# Substitutions in a minibinder against a plant deaminase

The target was a CMP/dCMP-type deaminase domain-containing protein from land plants (Embryophyta), possibly represented here by a single domain.

Target sequence: MMSGENTIIDNENISSGPDPDHATVKFVASNDKDLKYLTQAVEEAYIGVECGDGGPFGAVIVRNNEIVVSCHNMVYKYKDPTAHAEIVAIREACKKLKEIKLSECEIYASCEPCPMCCGAIHLSRLKRLVYGAKAEAAVAIGFNSCIVNGVKGIELFNKSNLEIVKLDASIAEQVFHNTKEKLSL

The starting minibinder, 64 residues long: SREEIMEATFERFFGSPTMARQYEDRSDEDIDRYLRAALKRNGIELSDEEVEDLRARVRELAAQ

Structure prediction before any mutation:
Amino acid sequence: MMSGENTIIDNENISSGPDPDHATVKFVASNDKDLKYLTQAVEEAYIGVECGDGGPFGAVIVRNNEIVVSCHNMVYKYKDPTAHAEIVAIREACKKLKEIKLSECEIYASCEPCPMCCGAIHLSRLKRLVYGAKAEAAVAIGFNSCIVNGVKGIELFNKSNLEIVKLDASIAEQVFHNTKEKLSL
Amino acid sequence: SREEIMEATFERFFGSPTMARQYEDRSDEDIDRYLRAALKRNGIELSDEEVEDLRARVRELAAQ
């Protein structure tokens, strides 16, 4: 019996696995301040739902260990389907700093950014992304744009220098359960 | 204490000139909604007088 399939198996059977030209998204370790700023983003998500501004999503941009902006989803308030927390935060940070590049800044998102927001994160030159809830948790309660045609936004960073932290904090996913009644779902 | 929780929450969202300036173009009604939402998240229902006092602090900080 002939065999010689082991190298082909490595290349064929791992569509999202290691590839010489396309590494999987690389995650870095969290630091001591990450939970503080992620918690801020989670609280923004609650505020936005409570006051009727948007869905349960928050974002915070930090520079030199100081908050530049603290924002939440504004889709309902602005009647703008692109007014995700990350987009609002990037726009407000650029306006406040009078810059179009945020290369000294980090973004904290209560939930994994969608493909649109990942594009914006790339364009803004943000150096670090920290997120709490995975996109699947948001999709499970009806926020389907968090994953588009099976593609997660963070997959755009598989060859990027962007530092990415997934912070395992149950508070981020609990937002969806705790706001469900308010979201008229 | 209730007062310590109120102060910590205020500092978290509004407590510097930079943070407060995010709200300088917002109506009093919107600022009041944000204050009530943030404190309710921490188990505190603000009186109308408390909301007015905290909003005045937000406006004062934003003017710095």
């Amino acid at each position: 019996m002939m065999s010689g399939e082991n190298t082909i198996i490595d290349n064929e059977n791992i569509s999202s696995g290691p590839d010489p030209d396309h590494a999987t998204v690389k995650f870095v370790a969290s630091n001591d301040k990450d939970l503080k700023y992620l918690t801020q983003a989670v609280e923004e998500a609650y505020i936005g739902v409570e006051c009727g501004d948007g869905g349960p999503f928050g974002a915070v941009i930090v520079r030199n260990n100081e908050i530049v902006v603290s924002c939440h989803n504004m889709v309902y308030k602005y009647k703008d389907p692109t007014a995700h927390a990350e987009i609002v935060a990037i726009r407000e940070a650029c306006k406040k700093l009078k810059e179009i590049k945020l290369s000294e800044c980090e973004i904290y998102a209560s939930c994994e950014p969608c493909p649109m927001c990942c594009g914006a994160i790339h364009l803004s030159r943000l150096k670090r992304l920290v997120y709490g809830a995975k996109a699947e948790a948001a999709v499970a309660i009806g926020f389907n744009s968090c994953i588009v045609n099976g593609v997660k936004g963070i997959e755009l960073f598989n060859k990027s220098n962007l530092e990415i932290v997934k912070l395992d904090a149950s508070i981020a996913e609990q937002v969806f359960h705790n706001t469900k009644e308010k979201l008229s779902l | 204490s209730r007062e310590e929780i109120m102060e910590a929450t205020f500092e978290r969202f509004f407590g510097s000139p930079t943070m407060a300036r995010q709200y300088e173009d917002r109506s009093d009604e919107d600022i009041d909604r944000y204050l009530r939402a943030a404190l309710k998240r921490n188990g505190i229902e603000l009186s109308d007088e408390e909301v007015e006092d905290l909003r005045a602090r937000v406006r004062e900080l934003a003017a710095q």

The site on the target included a helix face where I47 and Y46 lay among Q40 and the acidic E43, E44 and E50. Nearby were a loop carrying D53, strand residues E66 to H72, and the lysines K77 and K96.

All structures and effects on binding came from computer modelling, and none was measured. Each round altered the working design, the best binder up to that point.

## Round 1: T18N

The predicted effect of T18N, in binder helix 2, was positive. Threonine had made only a backbone hydrogen bond to target K96. Asparagine kept it and added hydrogen bonds to K96 and the backbone of target I67, probably because its amide reached farther than threonine's hydroxyl. T18N entered the working design.

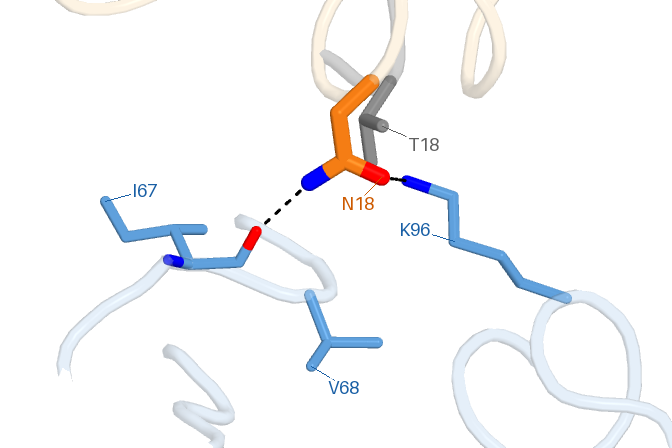
T18N with target I67, V68 and K96, showing the old side chain in gray, the new one in orange and target residues in blue. These views use one predicted model apiece and draw its polar contacts as dashes; the text goes by what most predictions agree on, which may be fewer bonds.

## Round 2: R41A

R41A, in helix 3, left computed binding about level and was not kept. Arginine had rested against target E43 and Y46 and formed a salt bridge with E43, whereas alanine only grazed Y46. Binder R12 and N42 picked up polar contacts with E43, which may have offset the loss.

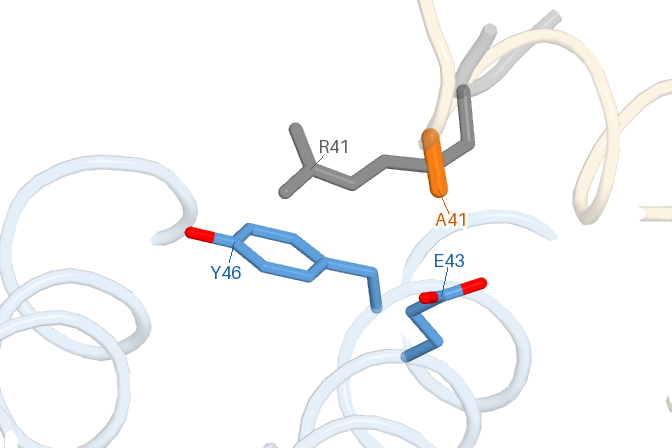
R41A beside target E43 and Y46.

## Round 3: D25W and Y34A

Computed binding went down sharply with D25W and Y34A, and both were discarded. In helix 3, Y34 had lain against target C51, D53 and H72 and hydrogen-bonded to D53; alanine left only faint contacts. The loop residue D25 had paired with target K95, while tryptophan found no lasting partner. Binder N18 also lost two hydrogen bonds, so several losses could have contributed.

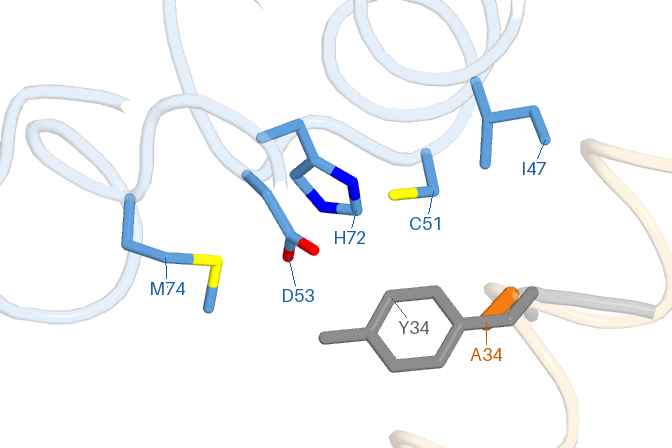
Y34A with target I47, C51, D53, H72 and M74.

## Round 4: N18T and R26E

N18T with R26E came out behind in the prediction and was dropped. In a binder loop, E26 formed a salt bridge with target K77, where arginine had only brushed target M74 and Y78. Threonine, however, gave up the two hydrogen bonds gained in round 1, and the new charge pair apparently did not make up for them.

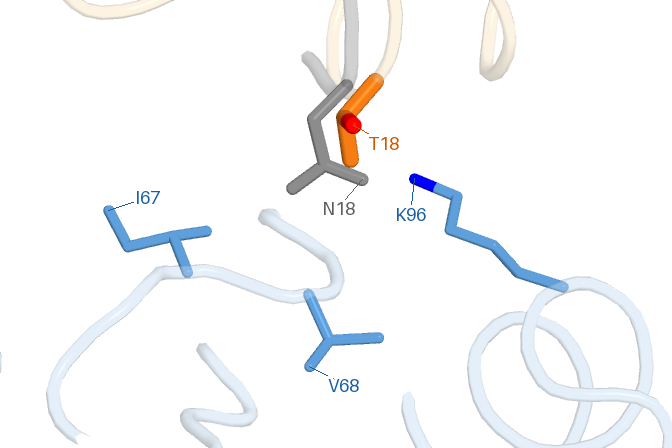
N18T near target I67, V68 and K96.

## Round 5: F13T

F13T was predicted to destabilize the complex, so phenylalanine stayed. From helix 1, its ring had covered target Q40, E43, E44 and I47, a patch that threonine scarcely reached. Binder R12 also lost its hold on Q40. The patch seemed to need a large nonpolar group over I47 and the carbon stems of its polar neighbors.

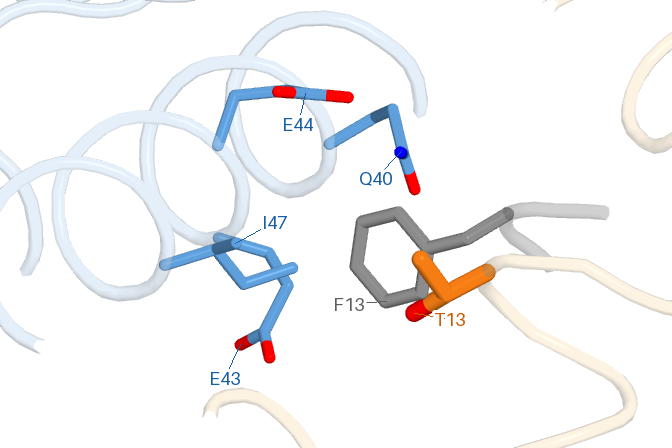
F13T facing target Q40, E43, E44 and I47.

## Round 6: Q22R and A37V

Together, Q22R and A37V had a strongly negative predicted effect and were rejected. Q22, in helix 2, had contacted target V69 and hydrogen-bonded to the backbone of target S70, while A37, in helix 3, had sat against target I47 and E50. The variant could not be placed reliably on the target, leaving no new contacts to explain the result.

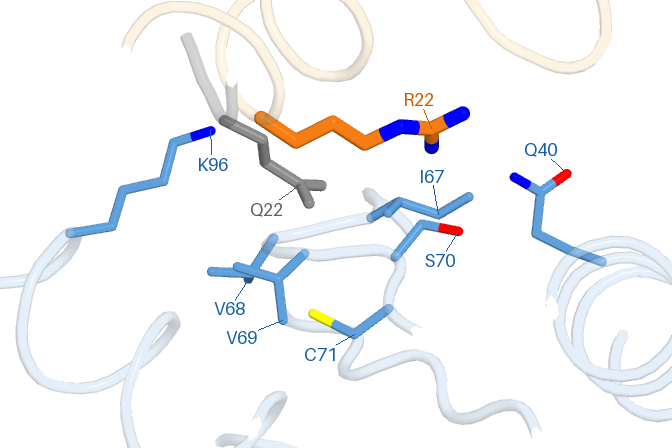
Q22R with target Q40, I67 through C71, and K96.

## Round 7: R12Q

R12Q, in helix 1, made little difference to the prediction. Both residues leaned on target Q40 and bonded to it through their backbone. Glutamine added another hydrogen bond to Q40, perhaps worth little because such bonds compete with water. The working design kept R12.

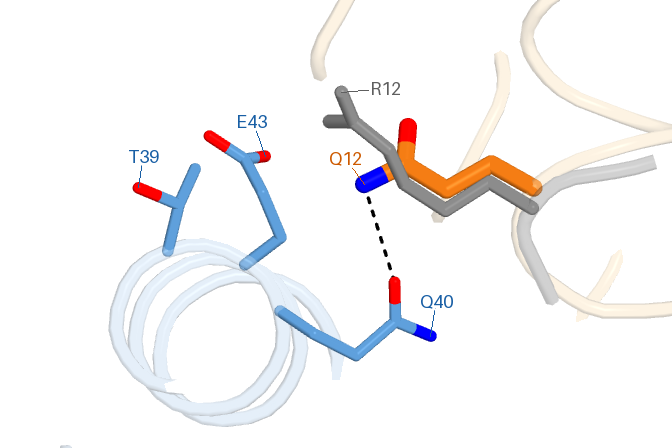
R12Q beside target T39, Q40 and E43.

## Round 8: Q22M and A38F

With Q22M and A38F, computed binding went down, and neither was retained. Methionine touched target I67 as well as V69 but lacked glutamine's bond to the target S70 backbone. In helix 3, F38 extended alanine's contact with target I47 to E43, while binder R12 and F13 lost contacts. The missing hydrogen bond or crowding by the new ring could have outweighed the extra packing.

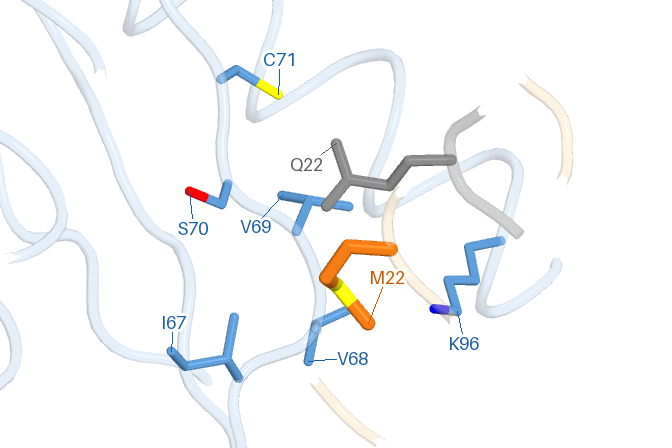
Q22M along target I67 through C71, with K96.

## Round 9: R21Q and R41L

R21Q and R41L came out ahead in the prediction, and both joined the working design. Position 21, in helix 2, had no persistent target contact before or after. Leucine preserved the packing against target E43 and Y46 that alanine had lost in round 2, and binder R12 again took over the salt bridge to E43. Having both plausibly helped, although a contribution from R21Q could not be excluded.

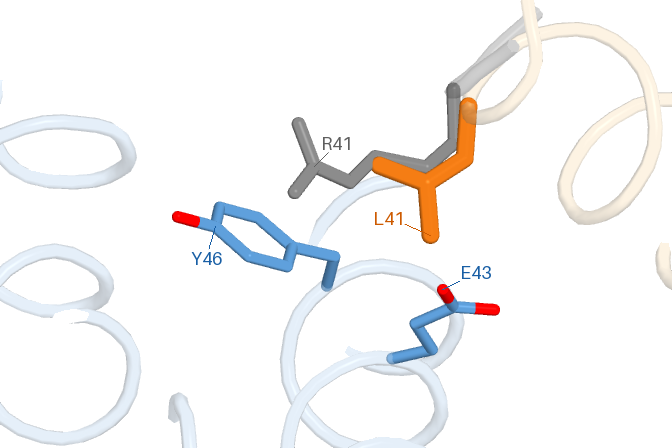
R41L with target E43 and Y46.

## Round 10: R33K

Computed binding was essentially unchanged by R33K, in helix 3, and it was not adopted in this round. Lysine stayed against target C51 and near the like charge of target K77, but lost arginine's bond to the C51 backbone and its salt bridge with target D53. Those polar contacts appeared to add little overall.

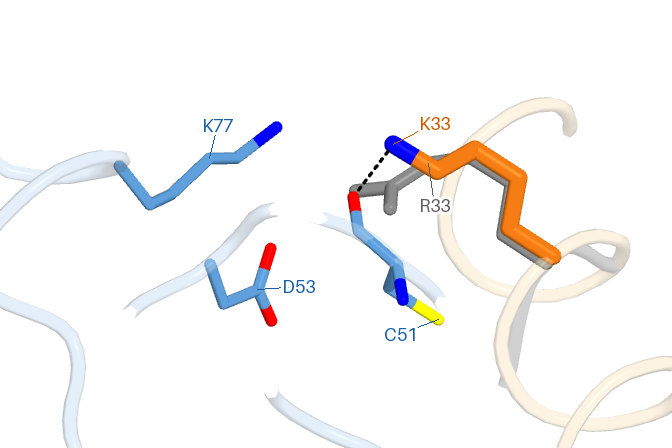
R33K near target C51, D53 and K77.

## Round 11: D30Y and A37N

The predicted effect of D30Y and A37N, both in helix 3, was negative. Tyrosine exchanged the salt bridge to target K77 for packing against K77 and target D53, plus a hydrogen bond to D53. Asparagine kept alanine's neighbors, target I47 and E50, but brought a polar amide beside the isoleucine. Either the lost charge pair or that mismatch may have been costly, and both substitutions were set aside.

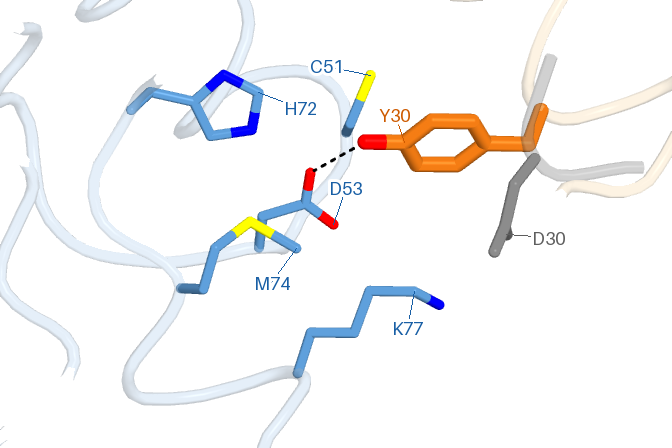
D30Y with target C51, D53, H72, M74 and K77.

## Round 12: N18T and L41R

Two reversions, N18T and L41R, were together predicted to destabilize the complex. Threonine lost the bond to the target I67 backbone, and arginine regained its salt bridge with target E43 while binder R12 lost its own. One salt bridge thus seemed merely to replace another. N18 and L41 stayed.

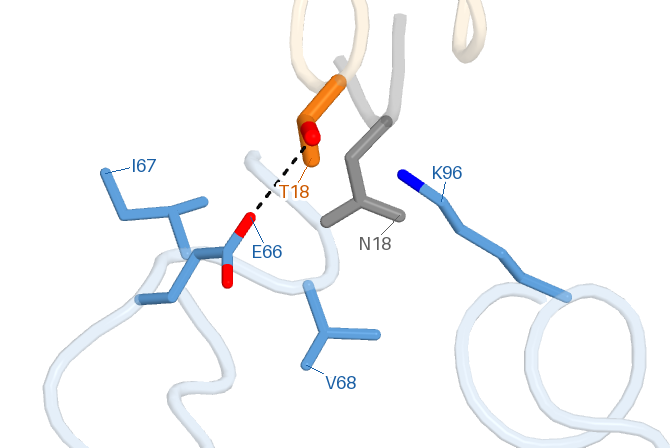
N18T beside target E66, I67, V68 and K96.

## Round 13: F13Y and N18L

F13Y with N18L came out far behind in the prediction and was discarded. Tyrosine hydrogen-bonded to target E43 but lost the ring's contacts with target Q40 and E44. Leucine lay against target V68 and K96 without either of asparagine's hydrogen bonds. A hydroxyl had entered a packing position as an amide left a bonding one, and their effects could not be separated.

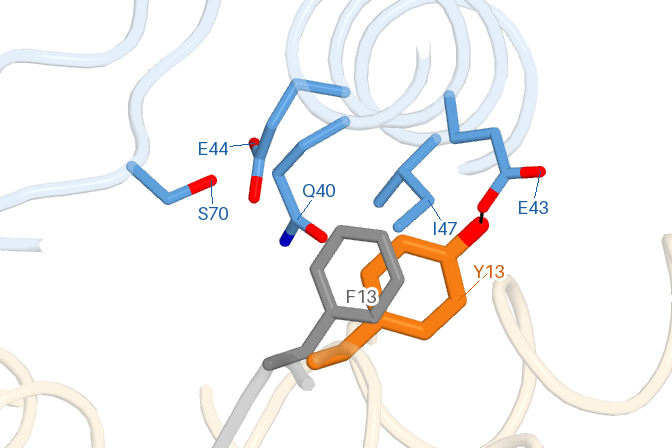
F13Y with target Q40, E43, E44, I47 and S70.

## Round 14: N18T and M19R

Computed binding went down with N18T and M19R, so the working design stood. Threonine again lacked the bond to the target I67 backbone, though it now packed against target K96. Next to it in helix 2, arginine contacted I67 as methionine had. The missing bond fitted earlier rounds, but placing a charge by a nonpolar residue may also have hurt.

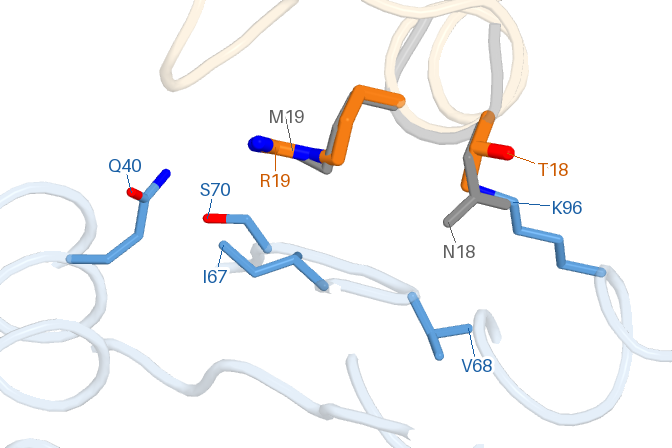
M19R and N18T with target Q40, I67, V68, S70 and K96.

## Round 15: M19L and R33K

M19L and R33K were predicted to stabilize the complex, and both were carried forward. Since R33K alone had been neutral in the same background, the gain pointed to M19L, at least alongside lysine. The contacts did not explain it well: leucine only skimmed target I67 and S70, where methionine had packed against I67. K33 retained just the packing with target C51 and was no longer close to target K77.

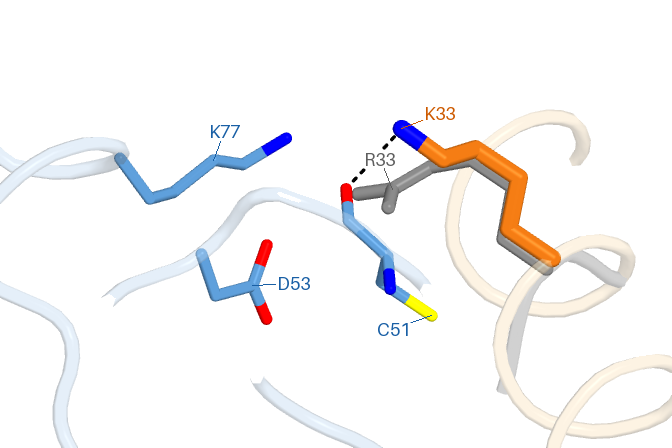
R33K with target C51, D53 and K77.

## Round 16: A38I and L41T

Computed binding went down steeply with A38I and L41T, and neither was kept. Isoleucine met target I47 as alanine had, but binder A37 lost its contact there. Threonine hardly reached target E43 and Y46, which leucine had covered. Both new side chains were also branched at the beta carbon, which may have strained helix 3.

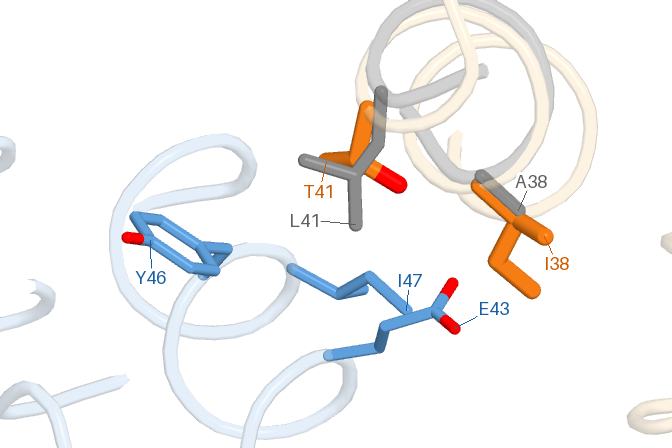
L41T and A38I opposite target E43, Y46 and I47.

## Round 17: P17L and I44V

P17L and I44V had a positive predicted effect and entered the working design. In helix 2, leucine lightly touched target K96, where proline had made no regular contact. Binder loop position 44 remained without a steady partner. Binder N18 gained packing with target V68 and lost its backbone bond to K96. These small shifts offered no clear explanation.

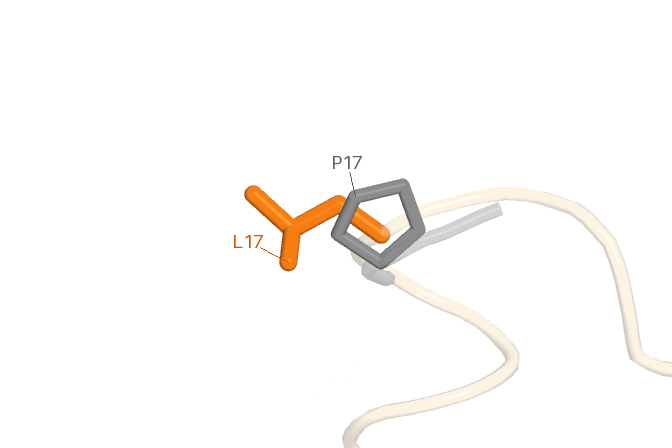
P17L, with no target residue close enough to be drawn.

## Round 18: F13Y and A37L

F13Y and A37L were predicted to destabilize the complex greatly and were rejected. Tyrosine hydrogen-bonded to target E43 instead of packing against it, while leucine occupied alanine's place against target I47 and E50. In helix 2, binder N18 lost its contacts with target I67 and V68, and binder Q21 lost a bond to target K96. Added bulk at either position may have shifted the binder.

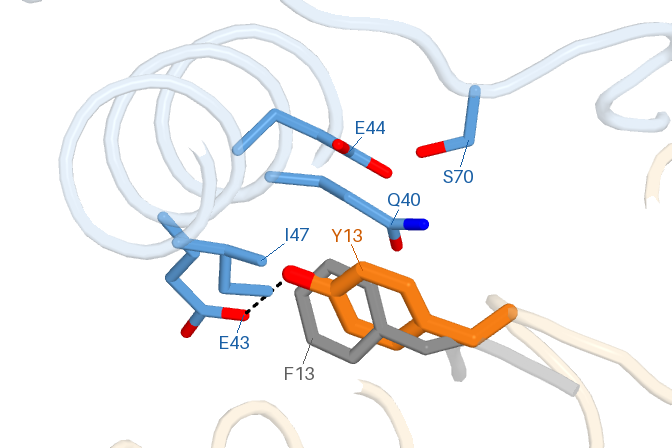
F13Y among target Q40, E43, E44, I47 and S70.

## The final design

The best design overall was that of round 17, carrying P17L, T18N, M19L, R21Q, R33K, R41L and I44V. It came out far ahead of the start in the prediction, and its interface was modelled with confidence.

Final sequence: SREEIMEATFERFFGSLNLAQQYEDRSDEDIDKYLRAALKLNGVELSDEEVEDLRARVRELAAQ

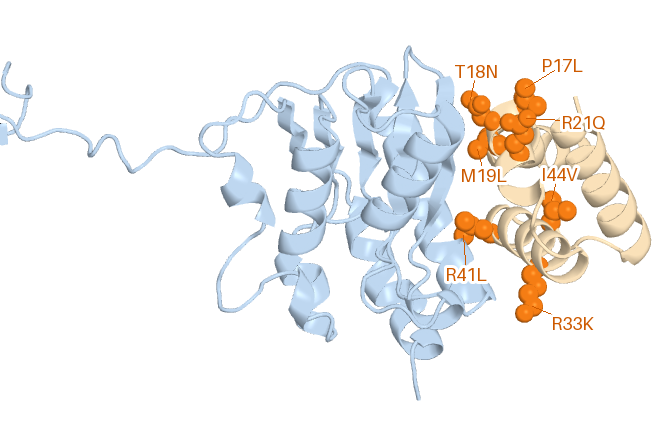
The final complex, with the target in pale blue, the binder in pale orange and side chains that differ from the start as orange spheres.

## What the predictions favored

On the target helix, the predictions favored closely fitted nonpolar side chains: phenylalanine at binder position 13 over target I47, alanines at binder 37 and 38 beside it, and leucine at binder 41 against target E43 and Y46. Threonine at 13 was unfavorable alone. Tyrosine at 13, larger residues at 37 or 38, and threonine at 41 also looked worth avoiding, though each was tested only in pairs.

Along the target strand, they favored amides at binder positions 18 and 22, bonding to the backbone of target I67 and S70. Every variant that replaced either amide fell behind. Leucine was preferred at binder 19, beside target I67.

Around target D53, H72 and K77, the predictions supported keeping the binder's aromatic Y34 and acidic D30, again on evidence from paired substitutions. Binder positions 12 and 33 tolerated glutamine and lysine, respectively. Overall, the predictions favored preserving close packing and bonds to the target backbone over adding salt bridges or bulk.